Biochemist: What sort of surface does the binder cover on this target, a PA domain-containing protein from Actinomycetota?

The target sequence, possibly a single domain of the protein, is: MASQALVGKVGTVITAIRGGERAGEVRLMLGGMAHYYLAYAATAIAAGAQILVINNRGARQIDVEPWPVEEGS

The starting design, a 94-residue minibinder, is: SLPGVDYARLLRLPDPREMGRAAAREILRAGGTPEDVAIFLKIAVPVQDALRREGLAEARRVLREKIEEARRGGSDPERLAEFRRAIEAWLDAQ

Modelled complex:
């Protein structure tokens, strides 16, 4: 089972997340150091946006949601 | 408490990825924080897994264990109480 210590961390999208099973890349600051992960989301998320980690798939792959959550506009 | 969050619906989602997405959307929309989402998932995912694999008694034991772990880790006691009540109510309905 992959560690879920990353769940709840906020990060920044570095390479746009395209949605579905098409990964982008995010940066998380952990202990003051940048760590980079392949990131998946249900919807597209532009580079530069902040995200919330909601699941760690393992092998440096994570599921994320936009942060703050979009209000549905 | 976090208004409008349907914890029973979240707890019925069998895939941790889907539960994570739904919890993030509902908890954050209700005014919760990323920490609130993390606390909920760190408790709910193992409890659901224990219920499926072992049954109610183990699920209740895991709930107690995960609540205590979160308390020792400094999690917000009011949020823990809310999540504990919701998960206990869900287990009681099983």
């Amino acid at each position: 089972m992959a560690s879920q210590a990353l769940v709840g961390k906020v990060g920044t999208v570095i390479t746009a997340i395209r949605g579905g099973e098409r990964a982008g890349e995010v940066r998380l600051m952990l202990g003051g150091m940048a760590h980079y992960y392949l990131a998946y989301a249900a919807t597209a998320i532009a580079a530069g946006a902040q995200i919330l980690v909601i699941n760690n798939r393992g092998a440096r792959q994570i599921d994320v949601e936009p942060w703050p959550v979009e209000e549905g506009s | 408490s976090l208004p409008g969050v349907d914890y029973a619906r979240l707890l019925r989602l069998p895939d941790p990825r889907e539960m994570g997405r739904a919890a993030a959307r509902e908890i954050l929309r209700a005014g919760g924080t990323p920490e609130d989402v993390a606390i909920f998932l760190k408790i709910a995912v193992p409890v659901q897994d224990a219920l499926r694999r072992e049954g109610l008694a183990e699920a209740r034991r895991v709930l107690r264990e995960k609540i205590e772990e979160a308390r020792r880790g400094g999690s917000d006691p009011e949020r823990l109480a809310e999540f504990r009540r919701a998960i206990e109510a869900w287990l009681d309905a099983q």

Structural biologist: It is a patch of strands and neighbouring loops that mixes hydrophobic and charged side chains. The target's strands supply V10, L52, I54, R57, D63 and E65, among others, and its loops add V7, E21, W67, P68 and E70. Every structure here is computed, and every verdict on binding rests on how good the predicted interface looks, with no experiment behind it.

Biochemist: Let's call the best design so far the reference, with each mutant made from it and compared with it. What does A38S do, in the binder's helix 3?

Structural biologist: It is predicted to weaken binding. Serine adds a hydroxyl and generally suits a helix less well than alanine. But neither the starting design nor the mutant can be placed reliably on the target, so there are no contacts to explain the result.

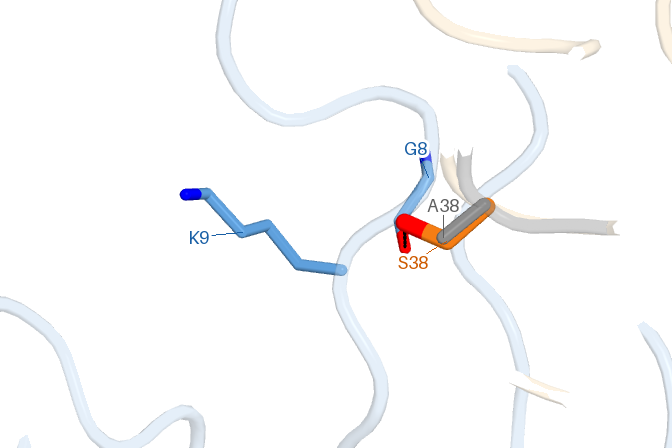
A38S near target G8 and K9, with the old binder laid onto the new pose, the old side chain in gray, the new one in orange and target residues in blue. The close-ups each come from a single predicted structure, whose polar contacts are dashed; only those that persist from model to model count as bonds in the text.

Biochemist: And R25Y, in helix 2?

Structural biologist: That too is predicted to weaken binding. A flexible, positive side chain gives way to a neutral aromatic one, but the binder's placement remains uncertain, and so does the cause. The starting design is still the reference.

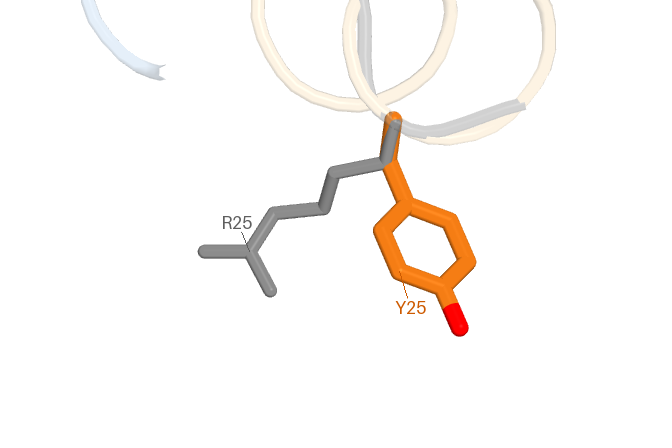
R25Y, with the old binder laid onto the new pose and no target residue close enough to draw.

Biochemist: What about A70Q, in helix 4?

Structural biologist: This mutation is predicted to strengthen binding, and the mutant becomes the reference. The binder now takes up a definite position, yet its Q70 makes no consistent contact with the target. The effect may be indirect; the contacts don't account for it.

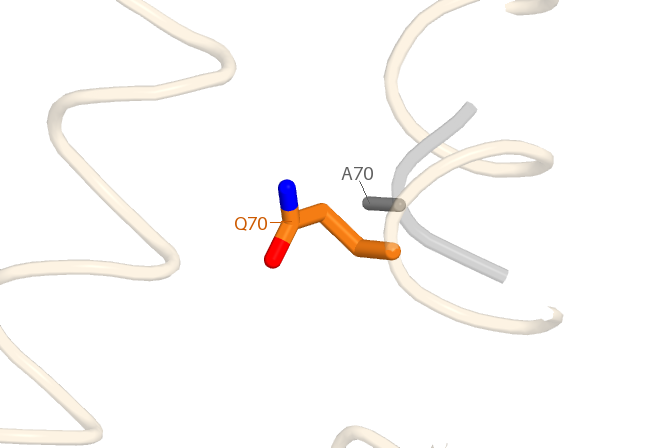
A70Q, with no target residue near enough to be shown.

Biochemist: With A70Q carried forward, how does L28F in helix 2 fare?

Structural biologist: It is predicted to strengthen binding greatly. The binder's leucine rests against target W67, whereas phenylalanine reaches across W67, P68 and V69. Binder A24 and V37 also come into contact with W67. I infer that the broad ring covers more of this loop and helps seat helices 2 and 3 around the tryptophan. This is the new reference.

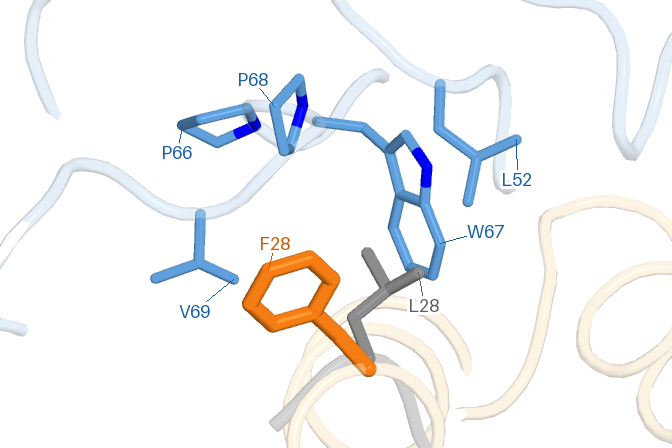
L28F beside target L52, P66, W67, P68 and V69.

Biochemist: What happens with F28R at that same position?

Structural biologist: Binding is predicted to strengthen again. Arginine gives up target V69 but still lies along W67 and P68, and it adds a hydrogen bond to the P68 backbone and a salt bridge with target E70. Binder A24 loses its contact with W67. Arginine's long stem can probably do much of the ring's packing while its charged tip finds polar partners. The reference now carries R28 and Q70.

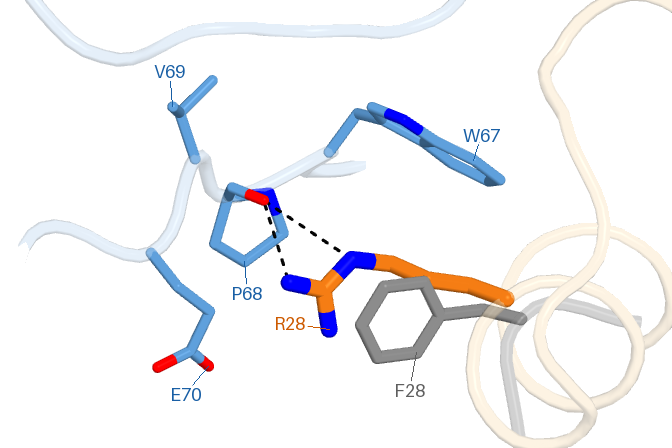
F28R with target W67, P68, V69 and E70.

Biochemist: How does R25Y behave in this background?

Structural biologist: Here it is also predicted to weaken binding, and this time there is a likely reason. Binder R25 forms a salt bridge with target E65, while tyrosine finds no lasting partner on the target. Removing the positive charge opposite that glutamate seems to be the cost, so R25 stays.

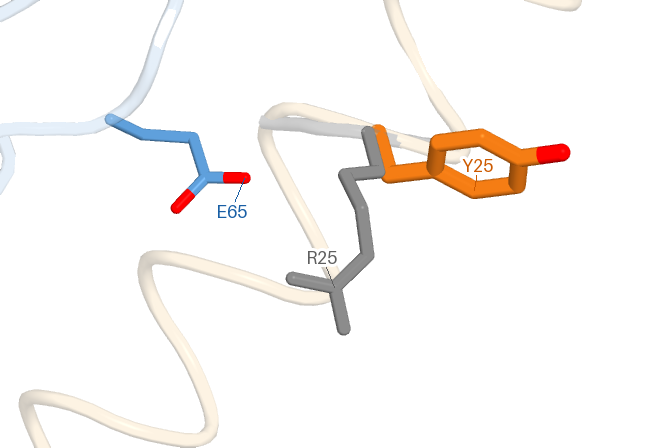
R25Y and target E65.

Biochemist: What about P3D, in the loop near the binder's N terminus?

Structural biologist: Predicted binding is essentially unchanged, and the mutation isn't kept. Neither proline nor aspartate engages the target consistently. The salt bridge between binder R28 and target E70 does disappear, which suggests that this particular pairing is dispensable.

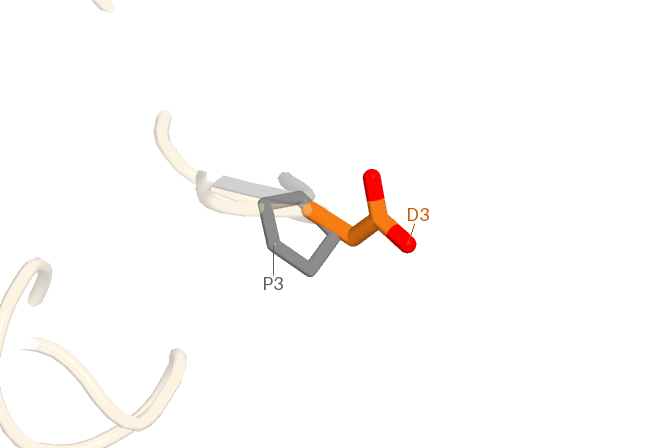
P3D, with no target residue within drawing distance.

Biochemist: And L41V, in helix 3?

Structural biologist: It leaves predicted binding about level. The binder's leucine touches target V7 and I54, and the shorter valine reaches only V7. Meanwhile binder R21 picks up contact with I54, which may compensate. The reference keeps its leucine.

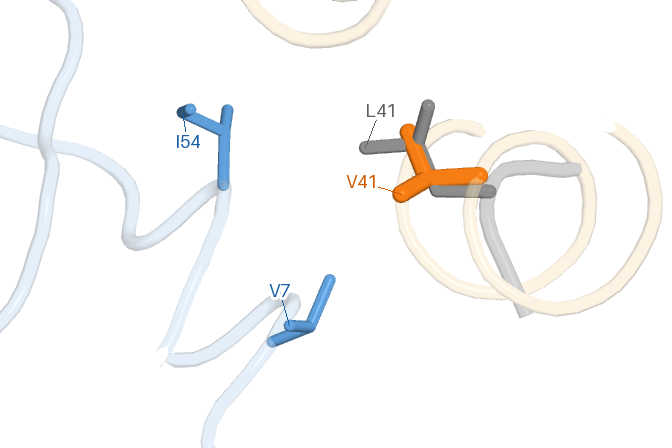
L41V next to target V7 and I54.

Biochemist: What does K42A do, one residue along?

Structural biologist: No real change in binding is predicted. The binder's lysine only grazes target Q4, A5 and V7, and alanine has no regular contact at all. Binder R21 again gains I54. The lysine appears to contribute little from the rim of the interface, and the reference stands.

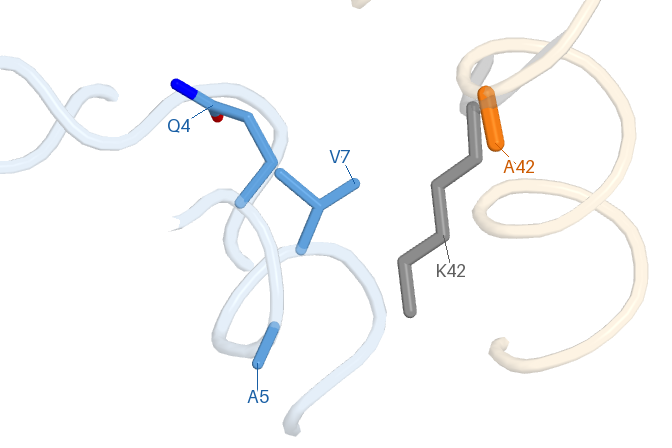
K42A with target Q4, A5 and V7.

Biochemist: How about P34N, near the start of helix 3?

Structural biologist: The mutation is predicted to weaken binding. The binder's proline nestles among target V10, L52 and W67. Asparagine instead contacts W67 and E70 and hydrogen-bonds to the backbone of target P68, while its own backbone bonds to E70. The binder also shifts: its P16 meets target N55, its A38 meets W67, and its R28 bonds to the backbone of target P66. In exchange, R28 leaves W67, and target E65 loses both its contact with binder A24 and its salt bridge with R25. The new hydrogen bonds apparently don't repay the lost hydrophobic fit and charge pairing, so proline stays.

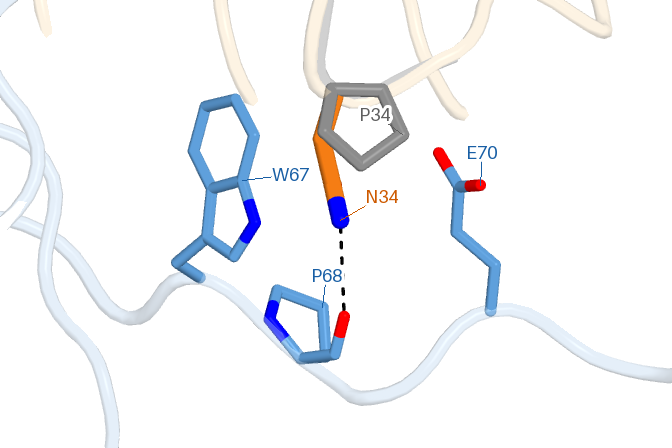
P34N with target W67, P68 and E70, the old binder superimposed on the new pose.

Biochemist: Back in helix 2, what comes of R28H?

Structural biologist: Histidine is predicted to weaken binding relative to arginine. It lies against target W67, P68 and V69, as phenylalanine does, but lacks the hydrogen bond to the P68 backbone and the salt bridge with E70. Being shorter and mostly uncharged, it is probably a poor stand-in for arginine's tip. New contacts from binder R21 to target I54 and binder R25 to target V69 don't make up the difference.

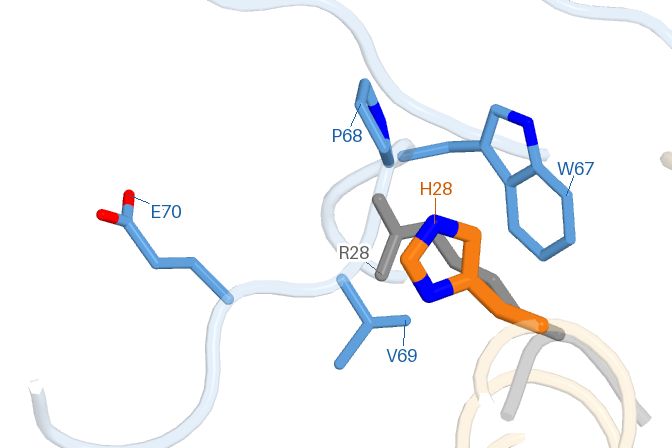
R28H alongside target W67, P68, V69 and E70.

Biochemist: And A24I, a turn earlier in that helix?

Structural biologist: It is predicted to weaken binding sharply. Binder A24 sits against target E65, whereas isoleucine contacts target L52 and W67. The salt bridge from binder R25 to E65 is lost, binder P34 comes off L52, and binder R21 comes off target A42. Binder K42 does gain packing and a hydrogen bond to the backbone of target V7. My reading is that the branched side chain crowds its neighbours out of their contacts. Alanine is retained.

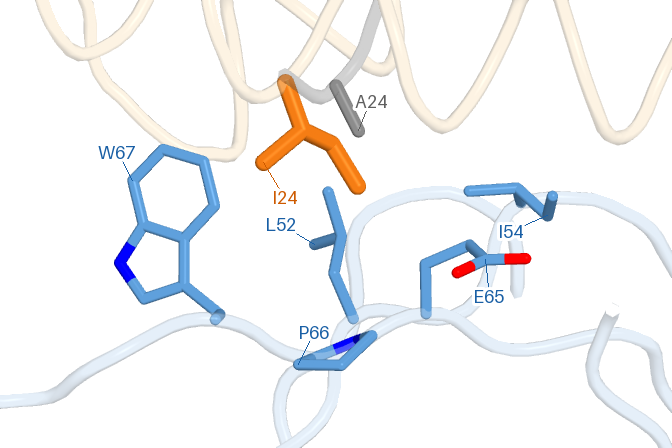
A24I among target L52, I54, E65, P66 and W67.

Biochemist: What about R17Y, also in helix 2?

Structural biologist: A large weakening of binding is predicted. Binder R17 lies against target D63 and forms salt bridges with it and with target E21, despite the like charge of target R57 nearby. Tyrosine contacts target I54 and D63 and hydrogen-bonds to the backbone of target A42, and binder R21 gains a salt bridge with target E65. Still, a neutral ring cannot balance the charge of E21 and D63, which is probably what matters here. R17 remains.

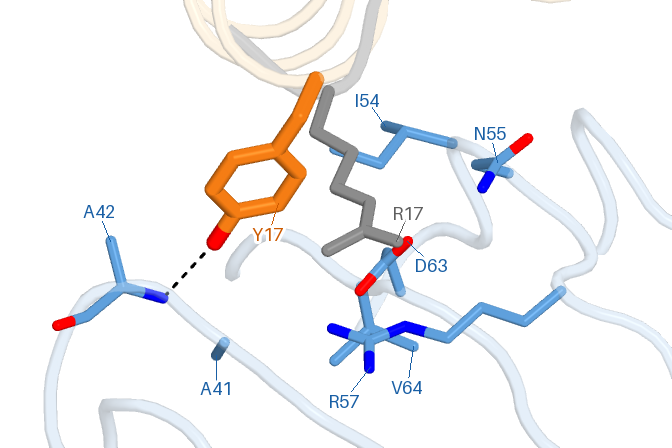
R17Y with target residues including A42, I54, R57 and D63.

Biochemist: How does A24Q turn out?

Structural biologist: It is predicted to weaken binding severely. Alanine's contact with target E65 gives way to a complex with no dependable arrangement, so I can't say what glutamine touches. Extra bulk is a plausible cause, since a polar side chain fares poorly here just as a hydrophobic one does.

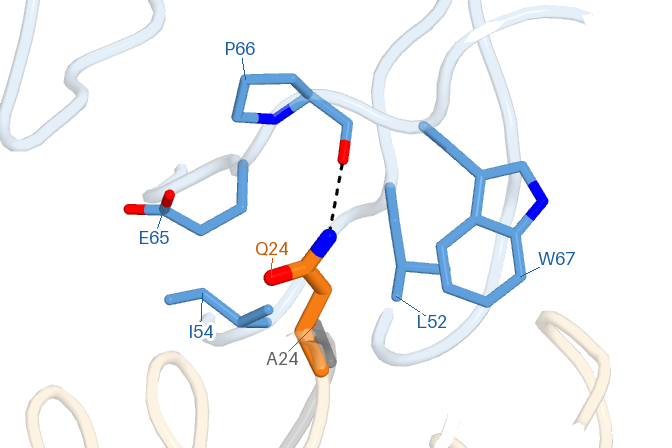
A24Q shown with target L52, I54, E65, P66 and W67.

Biochemist: What is the effect of L41G?

Structural biologist: Binding is predicted to weaken greatly. Glycine gives up leucine's contacts with target V7 and I54. Binder R21 gains target A41 and I54 and a salt bridge with D63, while binder R17 loses its packing against D63 and binder R28 its salt bridge with target E70. Since valine is tolerated and still reaches V7, some hydrophobic side chain seems necessary here. Glycine may also destabilize the helix. The reference is unchanged.

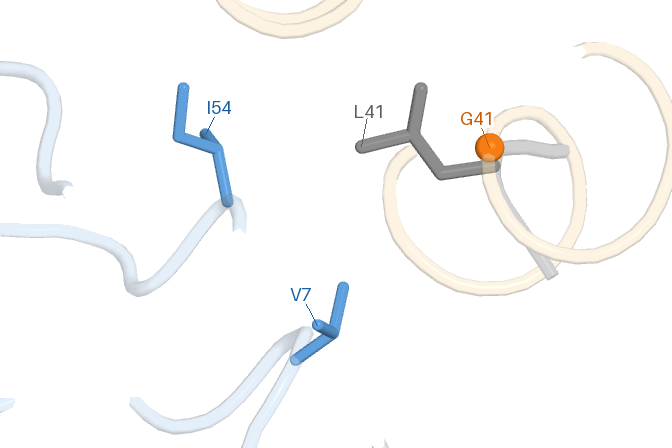
L41G beside target V7 and I54.

Biochemist: And A24F?

Structural biologist: This mutation is predicted to weaken binding by a wide margin. The ring touches more of the target than alanine does, adding L52, P66 and W67 to E65. But binder R25 loses its salt bridge with E65, and binder R28 loses both its hydrogen bond to the target P68 backbone and its salt bridge with E70. The added bulk seems to come at the expense of the neighbouring arginines.

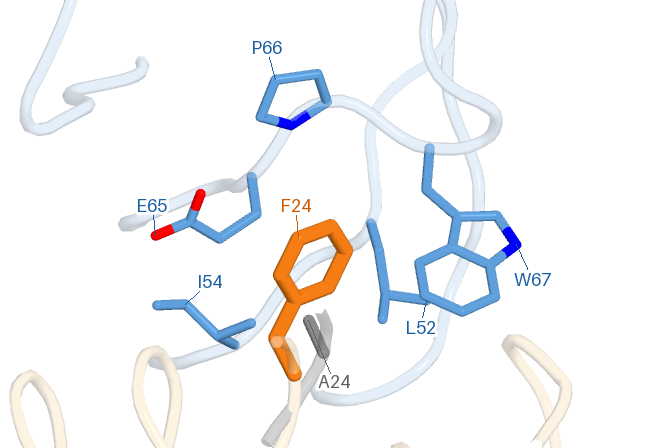
A24F against target L52, I54, E65, P66 and W67.

Biochemist: Which design is best overall, then?

Structural biologist: The one carrying L28R/A70Q relative to the start. Together these mutations are predicted to strengthen binding greatly, and the interface is modelled with confidence.

Its sequence is: SLPGVDYARLLRLPDPREMGRAAAREIRRAGGTPEDVAIFLKIAVPVQDALRREGLAEARRVLREKIEEQRRGGSDPERLAEFRRAIEAWLDAQ

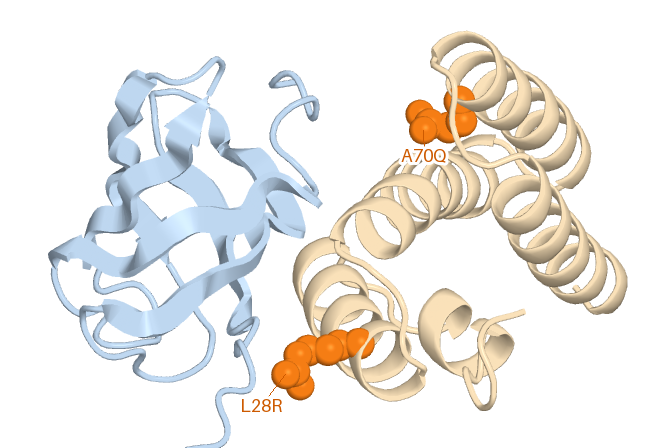
The whole final complex, with the target in pale blue, the binder in pale orange and the L28R/A70Q side chains as orange spheres.

Biochemist: So what does this target want from a binder?

Structural biologist: The predictions favor an arginine-rich helix 2 beside a hydrophobic face on helix 3. On helix 2, binder R17 pairs with target E21 and D63, R25 pairs with target E65, and R21 lies against target A42 and E65. Binder position 28 does best, among the residues tried, with arginine, which both covers target W67 and P68 and hydrogen-bonds to that loop. Position 24 favors the small alanine.

On helix 3, binder P34 and V37 cover target L52 and W67, with P34 also reaching target V10. Binder A38 and L41 meet target V7, and position 41 wants an aliphatic side chain, leucine or valine. Binder Q70 is favored too, for reasons the contacts leave open.

The predictions argue against enlarging binder position 24, trading the arginines at 17, 25 or 28 for rings, putting asparagine at 34 or cutting 41 down to glycine. They also caution against gaining new contacts by displacing those the neighbours already make.